Engineer: The target is cytochrome c4 from Pseudomonadota: MKNFLIALLLLGFLTSSTAGTPAKTALCAACHGQQGQSTNPEWPSLAGQHASYLIKQLQDFQQAKTRNALTMTGLSSSLSETEIKELAEFYARQHLPKGSTPEKYLKRGELLYRGGDFAKHITACIACHGPQGTGNAQAGFPVLTGQHAQYTIQQLQAFKDGKRSNDLNSIMRDISARMSQEDMEAVAYYVQGLH

The starting nanobody, numbered sequentially along its chain, is: EVKLVESGGGLVQPGGSLRLSCAASGSLSSFVLIGWYRQTPGKQRDLVADIFAAGELLYGDSVKGRFTISRDNTKNTVYLQMNSLKPEDTAVYYCYGLANSPKEYWGQGTQVTVSS

Analyst: Every structure and binding outcome here is computed, not measured.

Engineer: What do E to D at position 56 and P to D at position 102 do to the nanobody?

Analyst: The modelled interaction is about unchanged, so the starting design remains the running best. In CDR2, the shorter D56 only grazes target A26 and L27. In CDR3, D102 gains a hydrogen bond to target W43 but sits near the like-charged E42, so gains and losses may cancel.

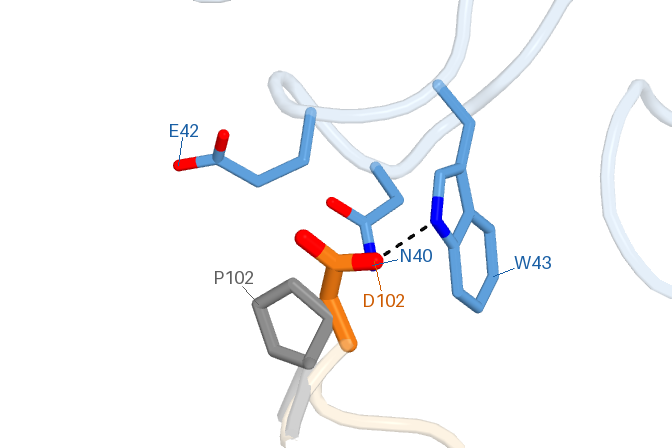
P to D at position 102 near target N40, E42 and W43, with the old side chain gray, the new orange and target residues blue. Here and below, any dashes link polar atoms that lie close in one sampled model; some don't hold up in repeat predictions, and the text doesn't count them.

Engineer: And L to D at position 58 with Y to H at position 59?

Analyst: The modelled interaction gets far weaker, with no reliable binding pose. Binder L58 rests against target L75 and S78, while Y59 hardly reaches S78. A charge beside that leucine is plausibly costly, though neither substitution is tested alone.

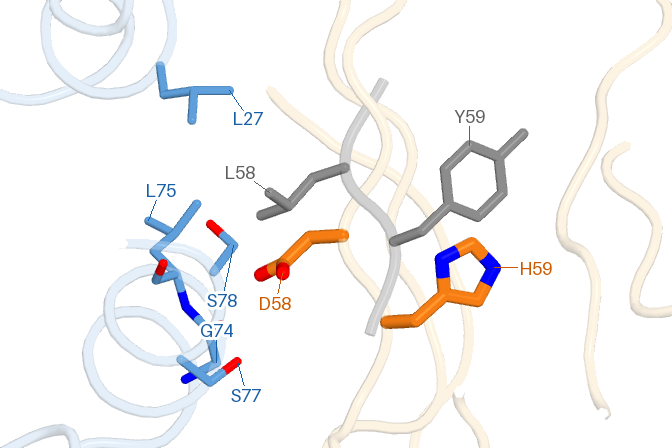
L to D at position 58 and Y to H at position 59, near target L75 and S78.

Engineer: What about F to I at position 52 and Y to R at position 96?

Analyst: The modelled interaction gets stronger, making this the running best. Binder I52 packs against target L27 as the phenylalanine did. In CDR3, R96 keeps the tyrosine's contact with target L70 and hydrogen bond to T71. These unchanged contacts don't explain the gain.

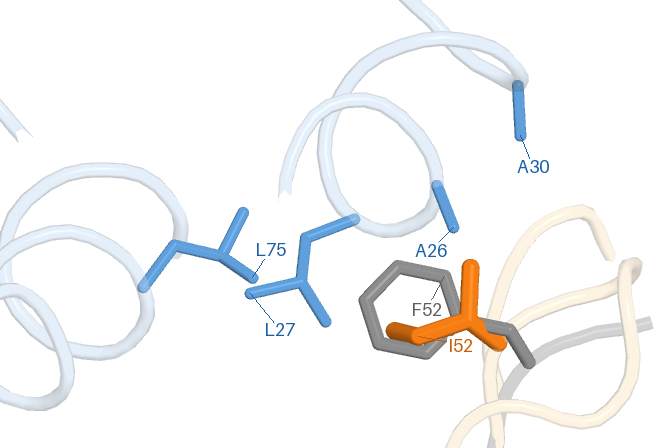
F to I at position 52, near target L27.

Engineer: Next, L to Y at position 58 and P to T at position 102?

Analyst: This candidate's modelled interaction is much weaker, and its placement uncertain. The substitutions replace a leucine against target L75 and a proline against target N40 and E42. Proline restricts the backbone, so losing it might loosen CDR3.

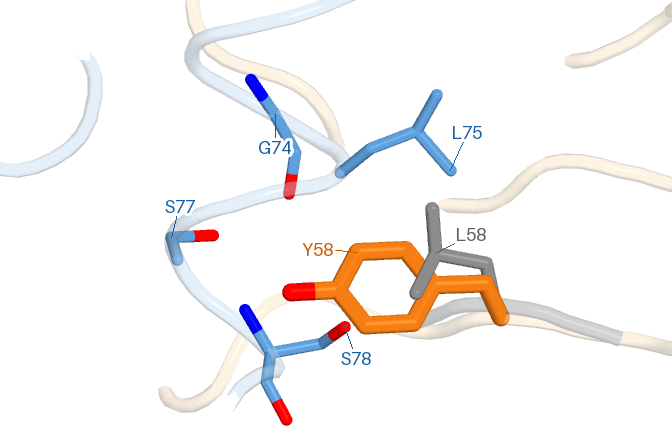
L to Y at position 58 near target L75 and S78, overlaid on the earlier pose.

Engineer: How about E to T at position 56 with L to Y at position 58?

Analyst: The modelled interaction strengthens, and this becomes the running best. Binder T56 keeps target A26 but lets go of L27. Where leucine touched only target L75, Y58 packs against L27, L75 and S78 and hydrogen-bonds to S77, S78 and the G74 backbone. A ring with a hydroxyl seems suited to this partly greasy, partly polar helical surface.

Binder L47 also gains target L75 and binder D61 gains S78, while binder R96 loses L70 and P102 loses N40. The result casts suspicion on T102 in the previous candidate.

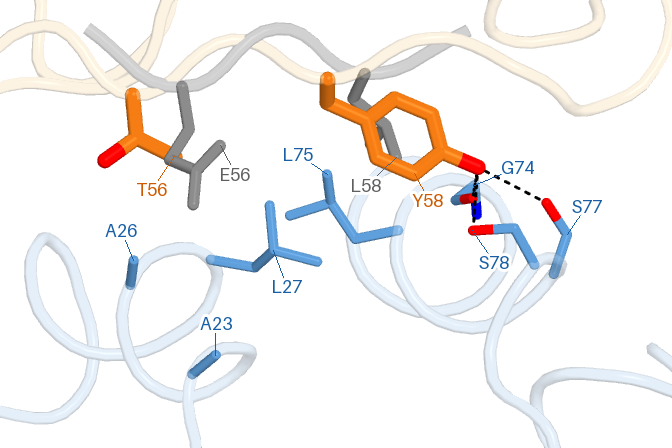
L to Y at position 58 and E to T at position 56, near target A26, L27, L75 and S78.

Engineer: What follows from P to V at position 102 and E to D at position 104?

Analyst: A far weaker modelled interaction, without a dependable pose. Binder P102 lies against target E42 and W43, whereas E104 only brushes L70, making the proline the likelier loss.

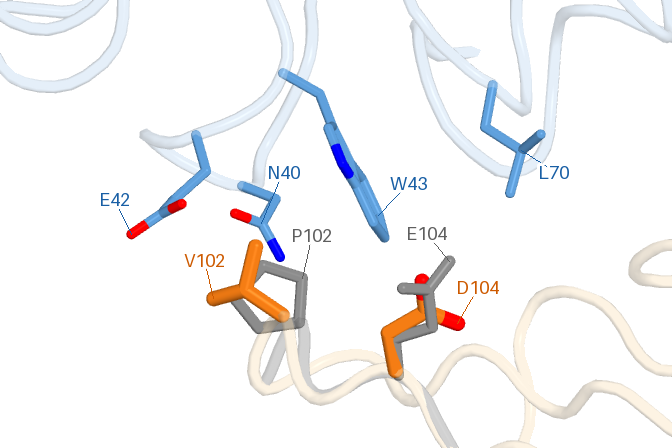
P to V at position 102 and E to D at position 104 near target E42, W43 and L70, overlaid on the earlier pose.

Engineer: And T to I at position 56 with N to S at position 100?

Analyst: The modelled interaction weakens sharply, leaving no clear pose. Binder T56 touches target A26, and N100 in CDR3 hydrogen-bonds to target N40, including through its backbone. Serine may be too short to preserve that pairing.

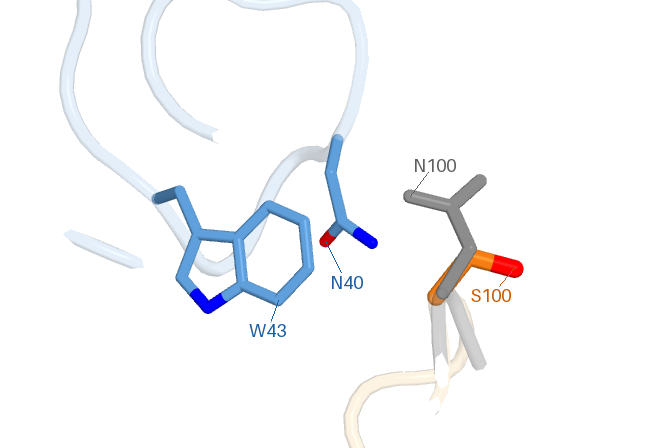
N to S at position 100, near target N40 and W43.

Engineer: What about L to F at position 33 and L to V at position 98?

Analyst: The modelled interaction is much weaker, with no trustworthy placement. Binder L33 in CDR1 scarcely meets target T71, while L98 packs against target W43. Valine may fall short of the tryptophan, or phenylalanine may crowd its surroundings.

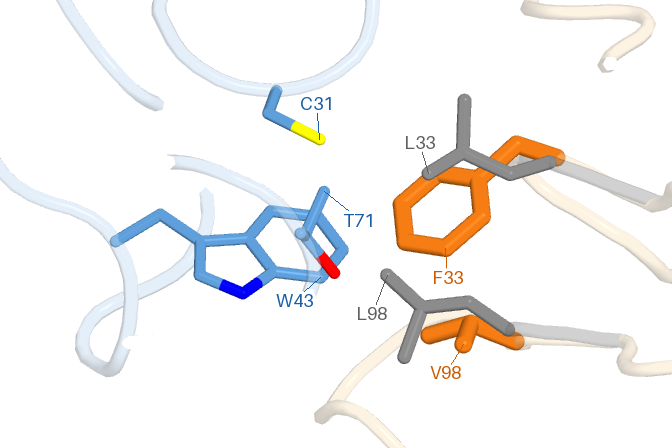
L to F at position 33 and L to V at position 98 near target W43 and T71, overlaid on the earlier pose.

Engineer: Suppose L to F at position 33 comes with N to H at position 100?

Analyst: Again the modelled interaction gets far weaker and the pose is unresolved. F33 is common to both candidates, but histidine could also disrupt the hydrogen bonds to target N40.

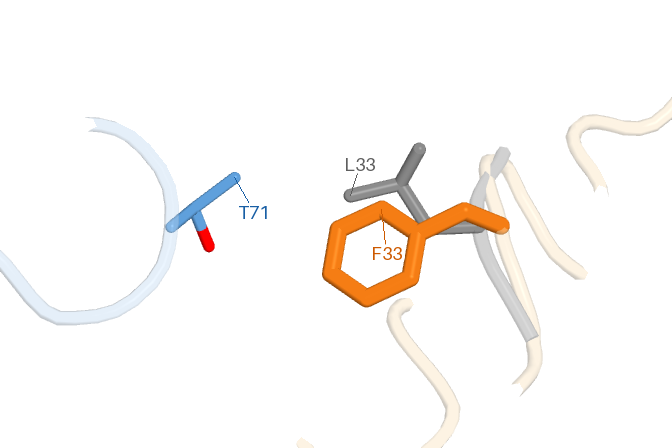
L to F at position 33 near target T71, overlaid on the earlier pose.

Engineer: And T to N at position 56 with S to D at position 101?

Analyst: The modelled interaction weakens greatly, with no settled pose. Binder T56 rests on target A26, and S101 only skims N40. These modest contacts don't explain so large a drop.

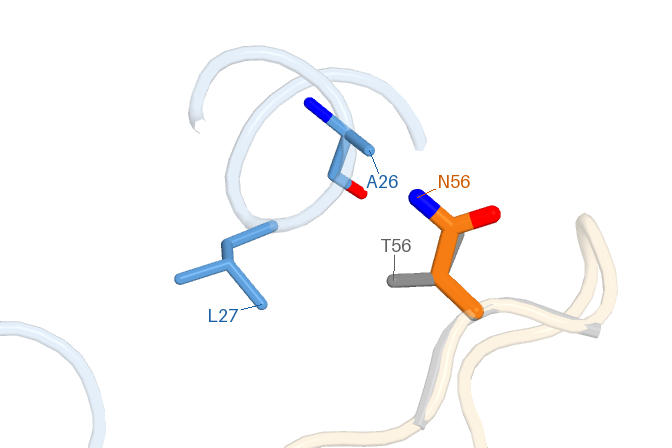
T to N at position 56 near target A26 and L27, overlaid on the earlier pose.

Engineer: What do V to A at position 32 and N to D at position 100 give?

Analyst: A much weaker modelled interaction and no credible pose. Binder V32 packs against target A30 and W43, which alanine may struggle to reach. Aspartate also lacks asparagine's side-chain hydrogen-bond donor, which may matter beside target N40.

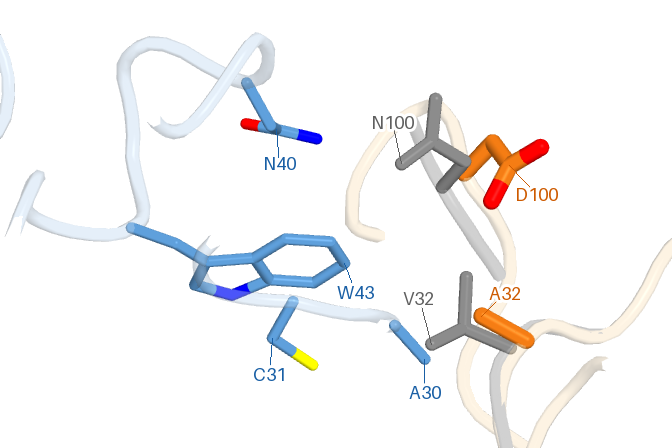
V to A at position 32 and N to D at position 100 near target A30, N40 and W43, overlaid on the earlier pose.

Engineer: How about A to S at position 53 and T to E at position 56?

Analyst: The modelled interaction gets weaker. Binder S53 grazes target A30 as alanine did, and E56 touches A26 as threonine did. Contacts offer no explanation, though added polarity may suit these alanines poorly.

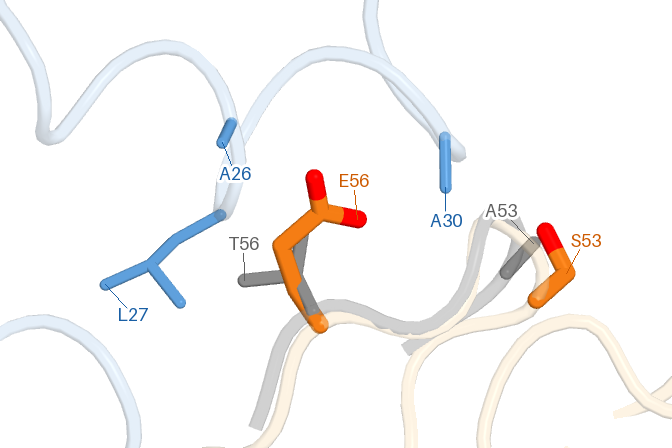
T to E at position 56 and A to S at position 53, near target A26 and A30.

Engineer: And I to L at position 52 with A to H at position 53?

Analyst: The modelled interaction becomes far weaker, lacking a reliable pose. Binder I52 packs against target L27, and A53 just reaches A30. Leucine retains the hydrophobic character, so the bulky histidine is the more natural suspect.

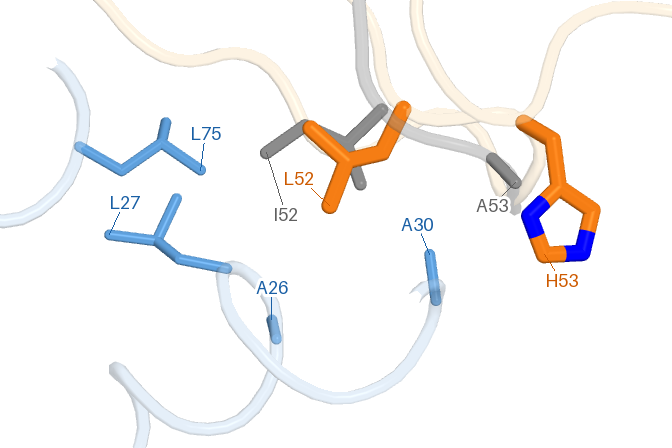
I to L at position 52 and A to H at position 53 near target L27 and A30, overlaid on the earlier pose.

Engineer: What about T to Q at position 56 and P to T at position 102?

Analyst: The modelled interaction is much weaker, and the placement doubtful. The original residues contact target A26 and the E42 and W43 pair, respectively. T102 has now fared badly with different partners, suggesting it suits this loop poorly.

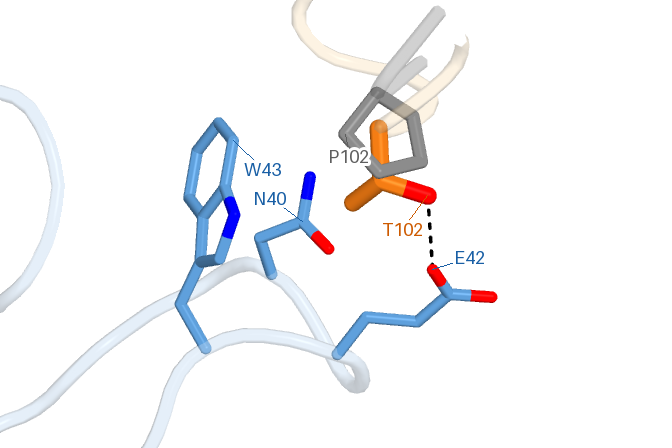
P to T at position 102, near target N40, E42 and W43.

Engineer: And T to W at position 56 with Y to I at position 58?

Analyst: The modelled interaction weakens. Binder W56 reaches target L27 as well as A26, but I58 keeps only L27 and S78, losing L75 and the tyrosine's hydrogen bonds. Binder L47 and D61 lose L75 and S78, while R96 and P102 regain L70 and N40. The added packing apparently cannot replace the tyrosine.

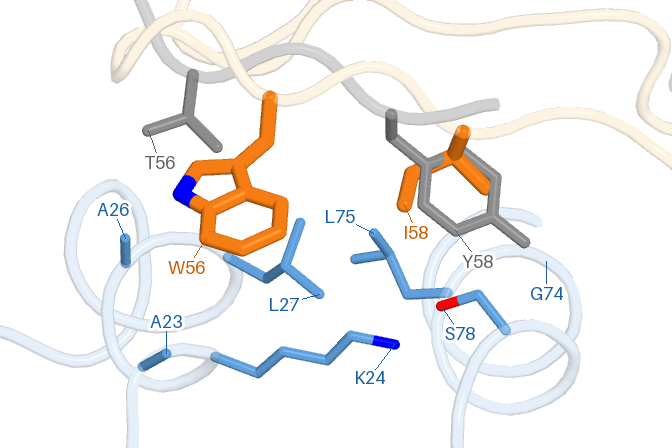
Y to I at position 58 and T to W at position 56, near target A26, L27, L75 and S78.

Engineer: What happens with Y to H at position 58 and P to K at position 102?

Analyst: The modelled interaction gets far weaker. Binder H58 keeps target L27, L75 and a hydrogen bond to S78, but loses the bonds to G74 and S77. Binder K102 still touches target E42 and W43 and adds a hydrogen bond to Q154. Binder V32 and R96 gain target C31 and L70, while L47 loses L75. Lost bonds and a looser CDR3 may outweigh the additions.

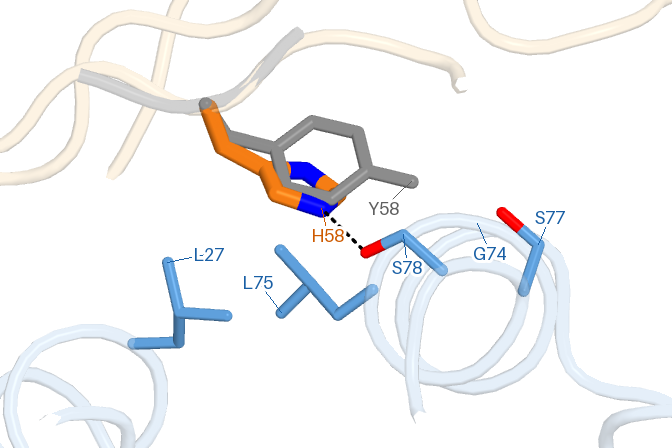
Y to H at position 58, near target G74, L75, S77 and S78.

Engineer: And Y to K at position 58 with P to R at position 102?

Analyst: The modelled interaction is far weaker, with no convincing pose. Lysine lacks the ring that lay against target L27 and L75, and any attraction between binder R102 and target E42 appears insufficient to compensate.

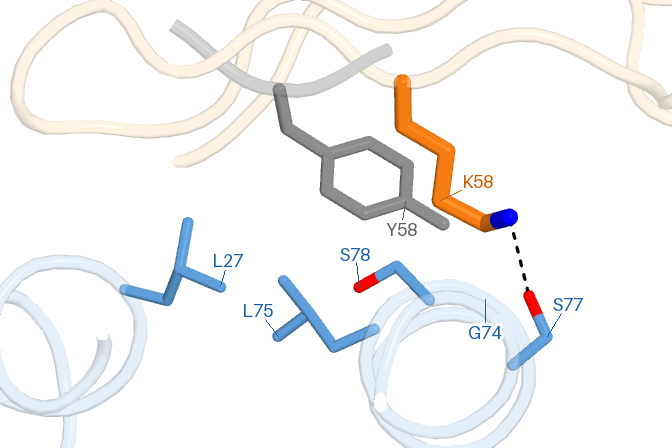
Y to K at position 58, near target L27, L75 and S78.

Engineer: Which design is best overall?

Analyst: The one with F to I at position 52, E to T at position 56, L to Y at position 58 and Y to R at position 96. Its modelled interaction is far stronger than the starting design's, with moderate confidence in the interface.

Its sequence is: EVKLVESGGGLVQPGGSLRLSCAASGSLSSFVLIGWYRQTPGKQRDLVADIIAAGTLYYGDSVKGRFTISRDNTKNTVYLQMNSLKPEDTAVYYCRGLANSPKEYWGQGTQVTVSS

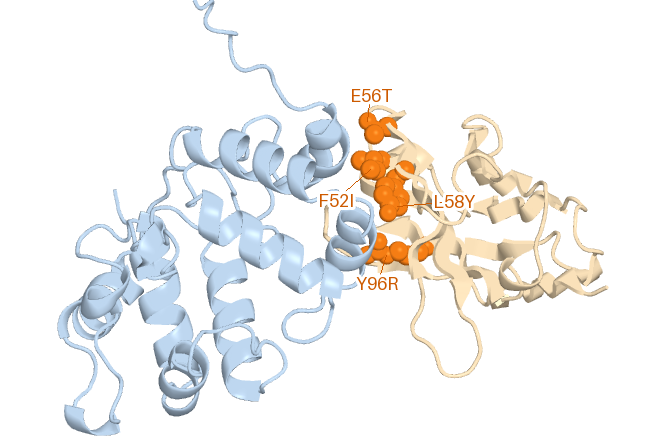
The final complex, with the target pale blue, the binder pale orange and side chains that differ from the start as orange spheres.

Engineer: What does this target want from a binder?

Analyst: The predictions favor tyrosine at binder position 58, packing against target L27 and L75 and hydrogen-bonding to G74, S77 and S78. Beside it, they favor compact, uncharged I52 and T56 against target L27 and A26. Binder R96 donates a hydrogen bond to target T71, while framework Y37 and W106 cover L70 and L47 covers G74 and L75. Around target W43, they favor hydrophobic V32, L98 and P102 on the binder, with N100 bonding to target N40.

They disfavor charge at binder position 58, added bulk at 33 or 53, smaller side chains at 32 or 98, and replacing N100 or P102, although aspartate at 102 is tolerated in one candidate. All substitutions come in pairs, so these individual preferences remain inferences.